# Side-chain changes in a nanobody against a coral MADS-box protein

Target, a MADS-box protein sequence from Desmophyllum pertusum: MRKQRNKMAEEAKNIRQTAKGRFTRKRNELIKSIEISGIEIIESNYTSLVEAWSIVESKHDLYTMYLEDEEIEVADEWITNLQDLFAEAKKLKITYVNNITAIEAKERAEAEHRELQKREREQIQRMIDQSLIK

Starting nanobody: EVQLVESGGGLVQAGGSLRLSCVASGIPVEESFLAWYRQPPGNERDWVATIFGDVAIRADSVKGRFTVSRDNAKNTLYLQMNSLEPEDTATYYCWDNKGKIWGQGTLVTVSS

A model of the two together, with the target as the first chain:
């Protein structure tokens, strides 16, 4: 019974480690995707990271079902560390997207202002040109 | 034109500390997505840390030991490296994500 439980715990731990590996790759992919223009790509990579994180949580929960009380503290530390890494990536993504959205709104407002000023200058120039013909 | 200049590298014993600097010109660091990368001898460049706005994020391998920060008045990005290990030996580069610009790099050697 103890030998069978230990074998199952080791198998669950290996599956959890595989899930961690995917999570780490998806986190790195999200961070690097900011190099590629386009909020759509960033949001897609974030969705993949969220999916990878949910798998880490699921496999961690499975692994902890095989743990004795004295092993739980180490397991809690392990998942808390990854949760912090996920929270950092999430915060970065939210901050970046909010910043880009604000910049685009400001640039649109400035372009509209410049276009209005251009139209005003052109109208004034036409009035001047009409006066000079006379 | 964007220019990034790293400094602060050197030889340090394991367990020691170093502070790297990246002075930027042509871009304001407070509005930029900036990162530190490192290239160990004979290997590819690896991401180390990124800062954008008030958010700093680090690779898992350096969490708890490295801190990224900036000084907007000096237009400078910093990497504080503590508890250095021989595996941290690399040329460290500053990277501007939007401009796709690397600095020249600064060599950090950690002896055992």
């Amino acid at each position: 019974m103890r030998k069978q439980r230990n074998k199952m715990a080791e198998e669950a731990k290996n599956i959890r480690q595989t899930a961690k590996g995917r999570f780490t790759r998806k986190r790195n992919e999200l961070i690097k995707s900011i190099e590629i223009s386009g909020i759509e790509i960033i949001e897609s990579n974030y969705t993949s990271l969220v999916e990878a994180w949910s798998i880490v949580e699921s496999k961690h929960d499975l692994y902890t079902m095989y743990l004795e009380d004295e092993e739980i503290e180490v397991a809690d530390e392990w998942i808390t560390n990854l949760q912090d890494l996920f929270a950092e990536a999430k915060k970065l993504k939210i901050t970046y997207v909010n910043n880009i959205t604000a910049i685009e709104a400001k640039e649109r407002a400035e372009a509209e202002h410049r276009e209005l000023q251009k139209r005003e200058r052109e109208q004034i120039q036409r009035m001047i040109d009409q006066s000079l013909i006379k | 034109e964007v220019q990034l200049v790293e400094s602060g590298g050197g030889l340090v014993q394991a367990g020691g500390s170093l502070r790297l600097s990246c002075v930027a010109s042509g871009i304001p660091v407070e509005e930029s997505f900036l990162a530190w990368y490192r290239q160990p001898p004979g290997n590819e460049r690896d991401w180390v840390a990124t800062i954008f706005g008030d958010v700093a994020i680090r690779a898992d391998s350096v969490k708890g030991r490295f801190t990224v920060s900036r000084d907007n008045a000096k237009n400078t990005l910093y990497l504080q490296m503590n508890s250095l290990e021989p595996e941290d030996t690399a040329t460290y580069y500053c990277w501007d994500n939007k401009g796709k610009i690397w600095g020249q790099g600064t060599l950090v050697t950690v002896s055992s």

The site is a helical surface of the target, where hydrophobic residues such as Ile31, Leu92 and Tyr96 mix with charged ones such as Glu35, Glu88 and Lys91. Residues are numbered sequentially along each chain, not by an antibody scheme. All structures and binding outcomes are computed, not measured. The starting nanobody has no reliably modelled placement and is the best design so far until a mutant outranks it.

## N97I and K100H

The binder is altered by N97I and K100H, and its predicted grip loosens. These CDR3 changes replace an amide with a hydrocarbon and remove most of a positive charge. Neither design docks convincingly, so contacts offer no explanation.

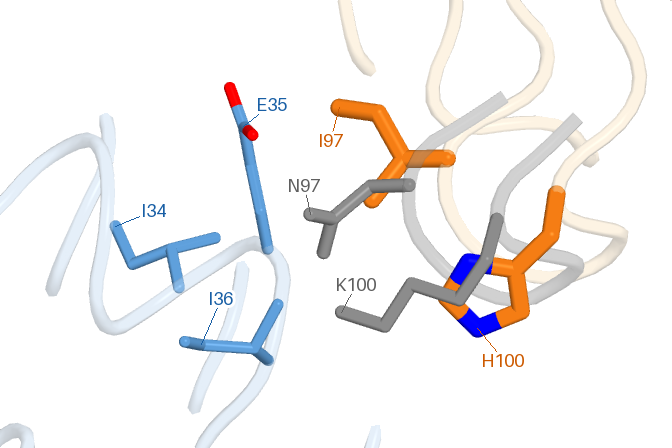
N97I and K100H with target Ile34, Glu35 and Ile36, showing old side chains in gray, new ones in orange and target residues in blue. These views use one predicted model apiece and draw its polar contacts as dashes; the discussion ignores those that don't recur across predictions.

## F33W and F52Y

The predicted consequence of F33W and F52Y is weakened binding. Both aromatic side chains, in CDR1 and CDR2 respectively, become larger and more polar, but placement stays uncertain.

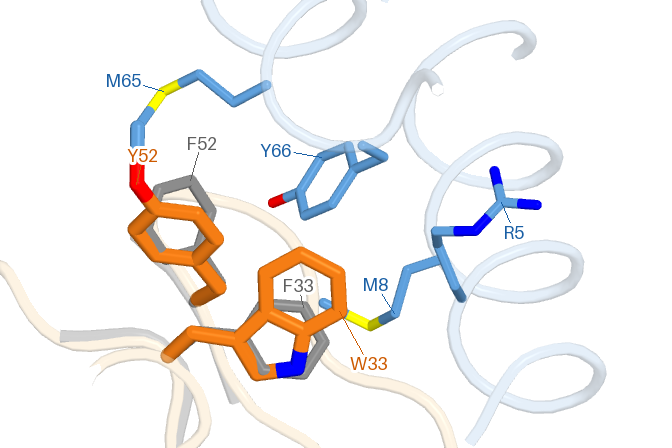
F33W and F52Y with target Arg5, Met8, Met65 and Tyr66, the old binder laid onto the new pose.

## A56M and R58F

If A56M and R58F are introduced, the computed verdict is impairment. CDR2 gains hydrophobic bulk and loses a charge, with no dependable contacts to interpret.

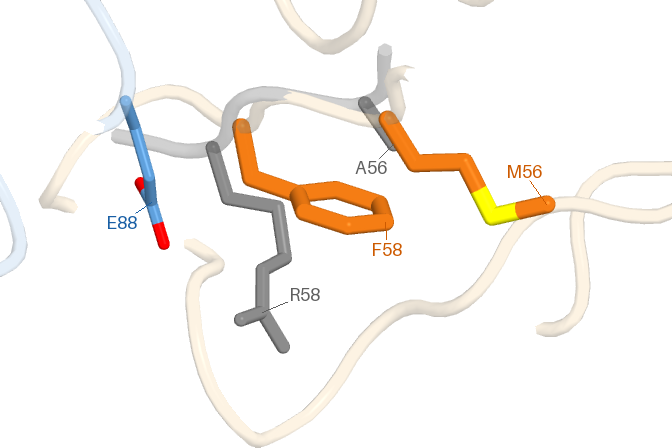
A56M and R58F with target Glu88.

## F52D and K100Q

With F52D and K100Q, the modelled grip is looser than before. An acid replaces the CDR2 ring and CDR3 loses a positive charge, while the binding mode remains unresolved.

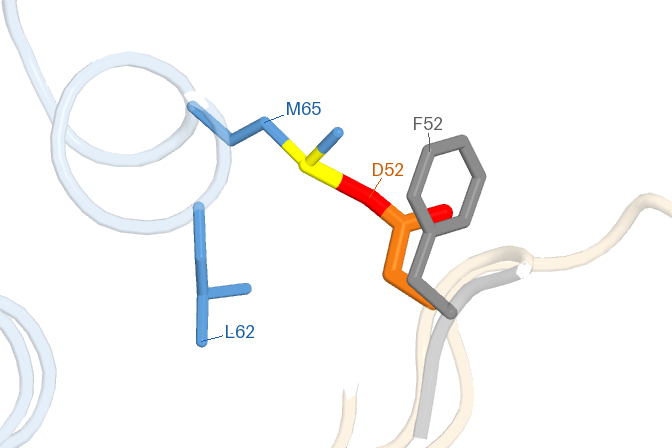
F52D with target Leu62 and Met65, the old binder laid onto the new pose.

## F52W and V55T

F52W with V55T is flagged for a possible loss of predicted affinity. CDR2 receives a larger ring and a hydroxyl on a still-branched side chain, but finds no settled position.

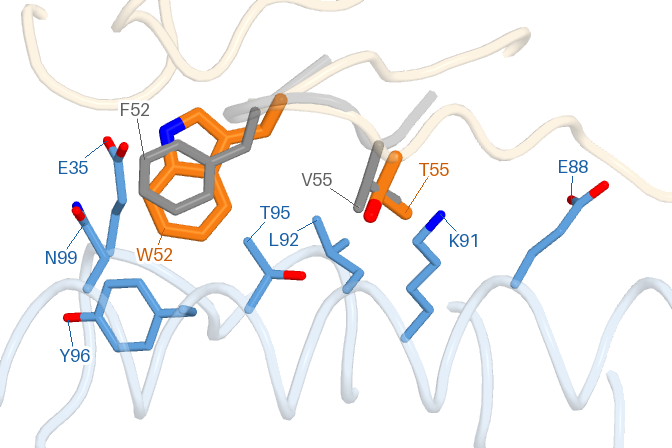
F52W and V55T with target Glu35, Lys91, Leu92, Thr95 and Tyr96.

## F33I and N97L

At first look, F33I with N97L seems to hurt predicted binding. Aliphatic side chains in CDR1 and CDR3 leave the docking as doubtful as before.

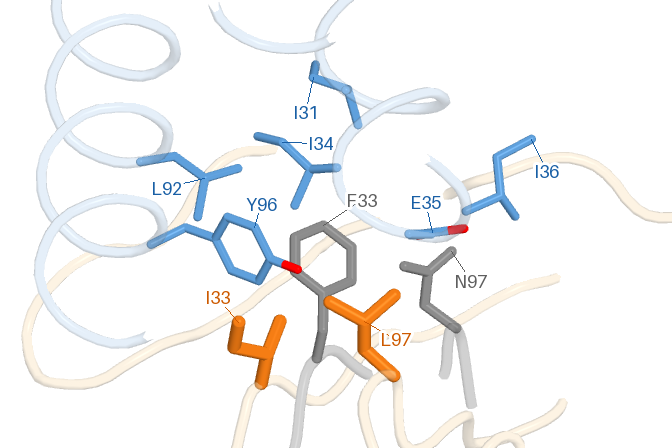
F33I and N97L with target Ile31, Ile34, Glu35, Leu92 and Tyr96.

## R58L

The binder is altered by R58L, which loosens its computed grip. Like R58F, this removes a CDR2 charge, although no trustworthy structure shows why that might matter. The starting sequence remains the best design so far.

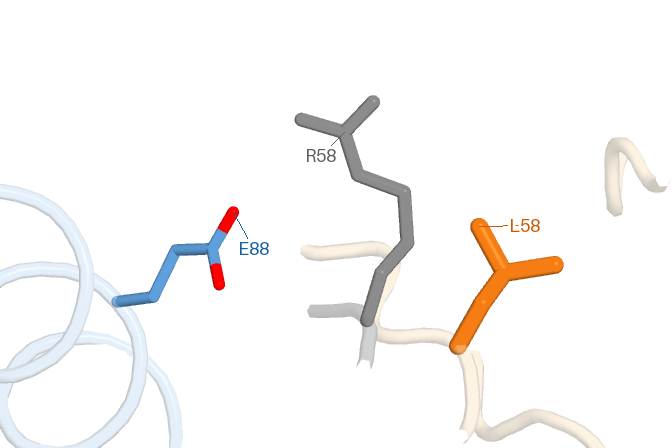
R58L with target Glu88.

## V55A and K98R

The predicted consequence of V55A and K98R is greatly strengthened binding, and both are carried forward. A well-defined complex now appears. In CDR2, Ala55 nestles against target Lys91, Leu92 and Thr95, where a lone methyl group may allow a close approach. In CDR3, Arg98 forms a salt bridge and a backbone hydrogen bond with target Glu35. This mutant cannot separate their contributions.

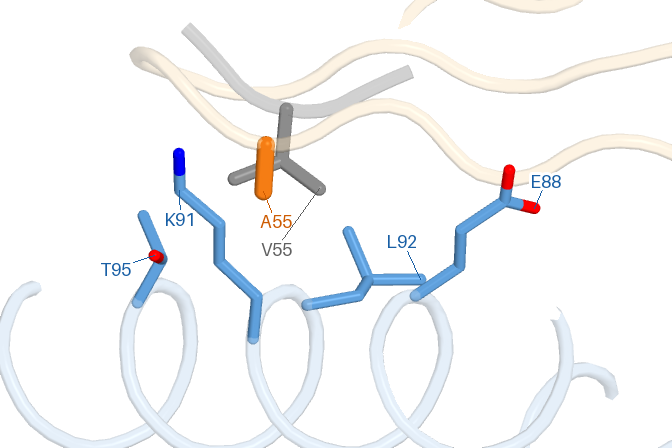
V55A with target Glu88, Lys91, Leu92 and Thr95.

## I57V

If I57V is introduced, the computed verdict is improvement, and the change is kept. In CDR2, Ile57 lies against target Arg27, Ile31, Glu88, Ala89 and Leu92. The shorter valine gives up Arg27 and Ala89 but retains the rest. A gain despite lost contacts suggests that isoleucine crowds this spot.

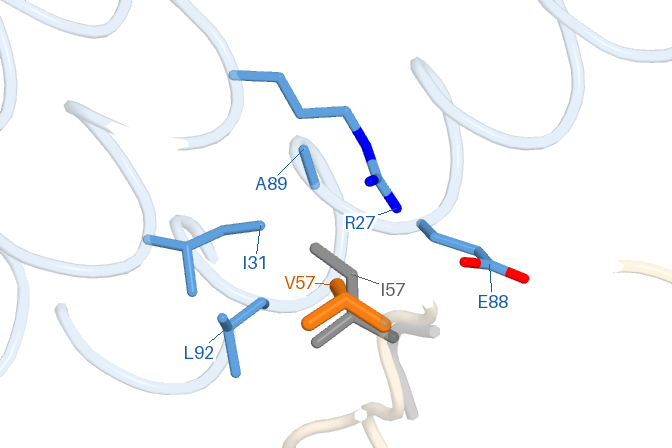
I57V with target Arg27, Ile31, Glu88, Ala89 and Leu92.

## A55V

With A55V, the modelled grip is far looser than before, so alanine stays. Valine still meets target Lys91, Leu92 and Thr95, but neighboring binder Asp54 loses its backbone hydrogen bond to Lys91. The branched side chain probably holds the loop away from the helix. This reversal shows that Ala55 matters in its own right.

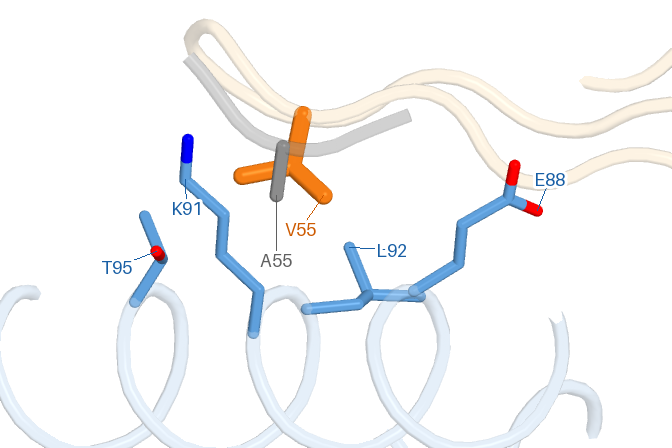
A55V with target Glu88, Lys91, Leu92 and Thr95.

## D54E

D54E is flagged as probably neutral for predicted affinity and is not adopted. Asp54 in CDR2 makes a backbone hydrogen bond with target Lys91, whereas glutamate only grazes Lys91 and Thr95. Binder Ala55 also loses contact with Thr95. These losses do not explain the level outcome.

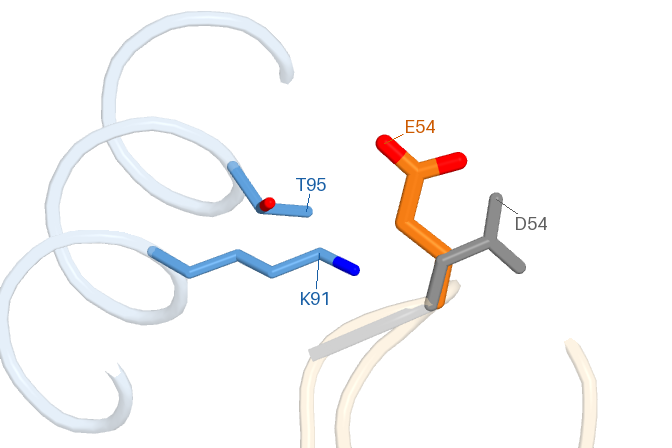
D54E with target Lys91 and Thr95.

## V57H and N97S

At first look, V57H with N97S seems to hurt predicted binding severely, and both are dropped. Beforehand, Val57 rests on target Ile31, Glu88 and Leu92, and Asn97 on target Glu35. Afterwards, the binder cannot be placed reliably. A polar ring may fit poorly where valine already outperforms isoleucine, but serine could share the blame.

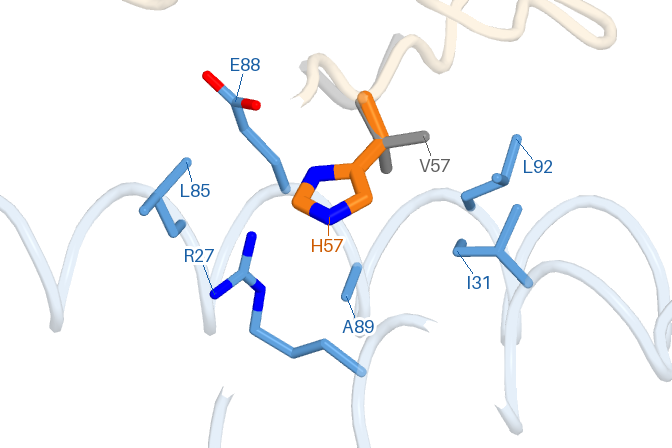
V57H with target Arg27, Ile31, Leu85, Glu88, Ala89 and Leu92.

## F52Y and A59H

The binder is altered by F52Y and A59H in CDR2, leaving its predicted grip about as it was. Neither is kept. Phe52 lies against target Thr95, Tyr96 and Asn99, and tyrosine retains Thr95 and Tyr96 while hydrogen bonding to Asn99. His59 loses alanine's faint contact with target Arg27, and binder Ala55 leaves Thr95. The gain and losses may cancel.

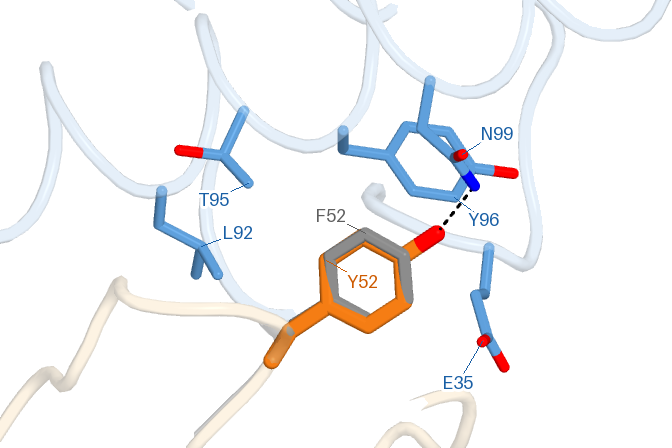
F52Y with target Glu35, Leu92, Thr95, Tyr96 and Asn99.

## F52T

The predicted consequence of F52T is greatly weakened binding, so Phe52 stays. Without the ring that covers target Thr95, Tyr96 and Asn99, no credible complex forms. Threonine is probably too small to span that surface.

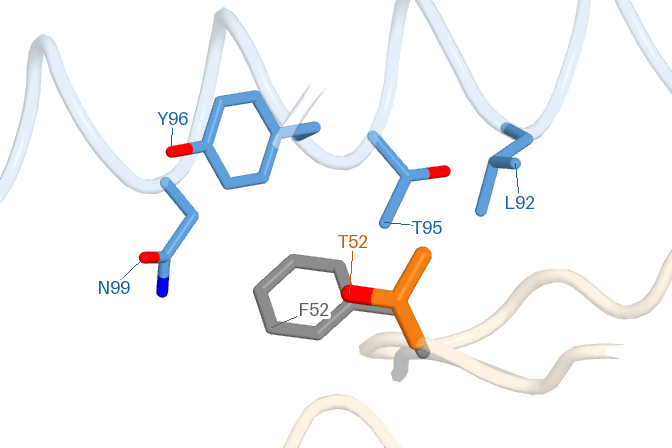
F52T with target Leu92, Thr95, Tyr96 and Asn99, the mutant laid onto the earlier design's pose.

## F33L and K100R

If F33L and K100R are introduced, the computed verdict is improvement, and both are carried forward. Phe33 contacts target Ile34, Glu35 and Leu92, whereas leucine turns to Tyr96. Arg100 brushes target Glu35 and Ile36, where lysine has no lasting partner.

Elsewhere, binder Tyr37 gains a hydrogen bond to Glu35, binder Thr50 meets Leu92, and binder Asp54 forms a salt bridge with target Lys91. The smaller leucine may let the surfaces settle together, although neither change is tested alone.

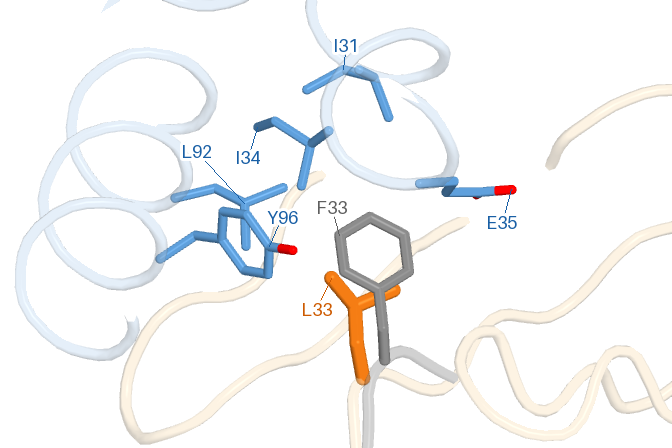
F33L with target Ile31, Ile34, Glu35, Leu92 and Tyr96.

## V57A and N97Q

With V57A and N97Q, the modelled grip is tighter than before, and both are kept. Val57 here touches target Ile31, Glu88, Ala89 and Leu92, while alanine retains only Glu88. Asn97 rests on target Glu35 and hydrogen bonds to its backbone. Glutamine preserves these interactions, adds a hydrogen bond to the target's Ile34 backbone, and both leans on and hydrogen bonds to target Tyr96.

Binder Trp95 gains contact with Glu35, while the salt bridge from binder Asp54 to target Lys91 disappears. The longer amide's reach plausibly helps, but the credit cannot be divided.

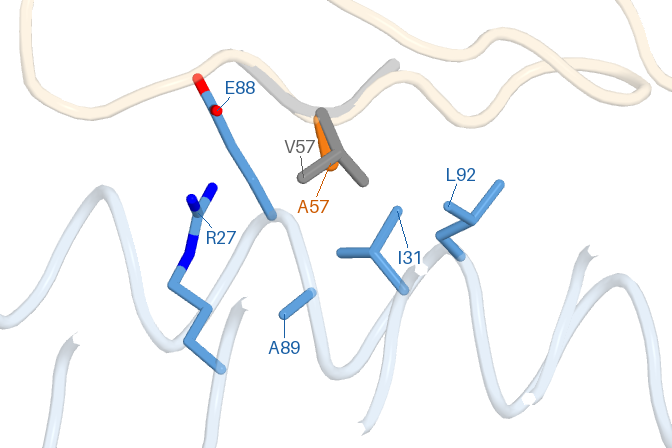
V57A with target Arg27, Ile31, Glu88, Ala89 and Leu92.

## The resulting design

The best design overall carries F33L, V55A, V57A, N97Q, K98R and K100R. Its predicted binding is far better than the start's, and its interface is modelled with confidence.

Final nanobody: EVQLVESGGGLVQAGGSLRLSCVASGIPVEESLLAWYRQPPGNERDWVATIFGDAAARADSVKGRFTVSRDNAKNTLYLQMNSLEPEDTATYYCWDQRGRIWGQGTLVTVSS

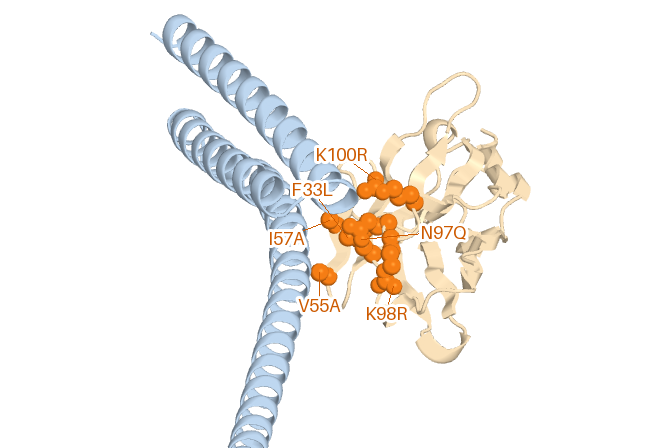
The whole final complex, with the target in pale blue, the binder in pale orange and side chains that differ from the start as orange spheres.

## What this target wants from a binder

The predictions favor a close-fitting CDR2: alanine at binder position 55 against target Lys91, Leu92 and Thr95, valine or alanine at 57 beside target Glu88, and phenylalanine, or possibly tyrosine, at 52 over target Thr95, Tyr96 and Asn99. Leu33 and Gln97, each introduced alongside another change, meet target Tyr96.

The modelled interface also favors polar partners for the target's charges. Binder Tyr37 and Thr50 hydrogen bond to Glu35, and binder Arg58, Asp60 and Lys63 form salt bridges with Glu88, Lys20 and Asp84, respectively. Framework Trp47 covers target Ile31. Arg98 and Arg100 have no steady contacts in the final model, so their roles remain uncertain.

The predictions argue against valine at 55, a small polar residue at 52 and, less firmly, bulk at 57 or a hydrophobic replacement for Arg58.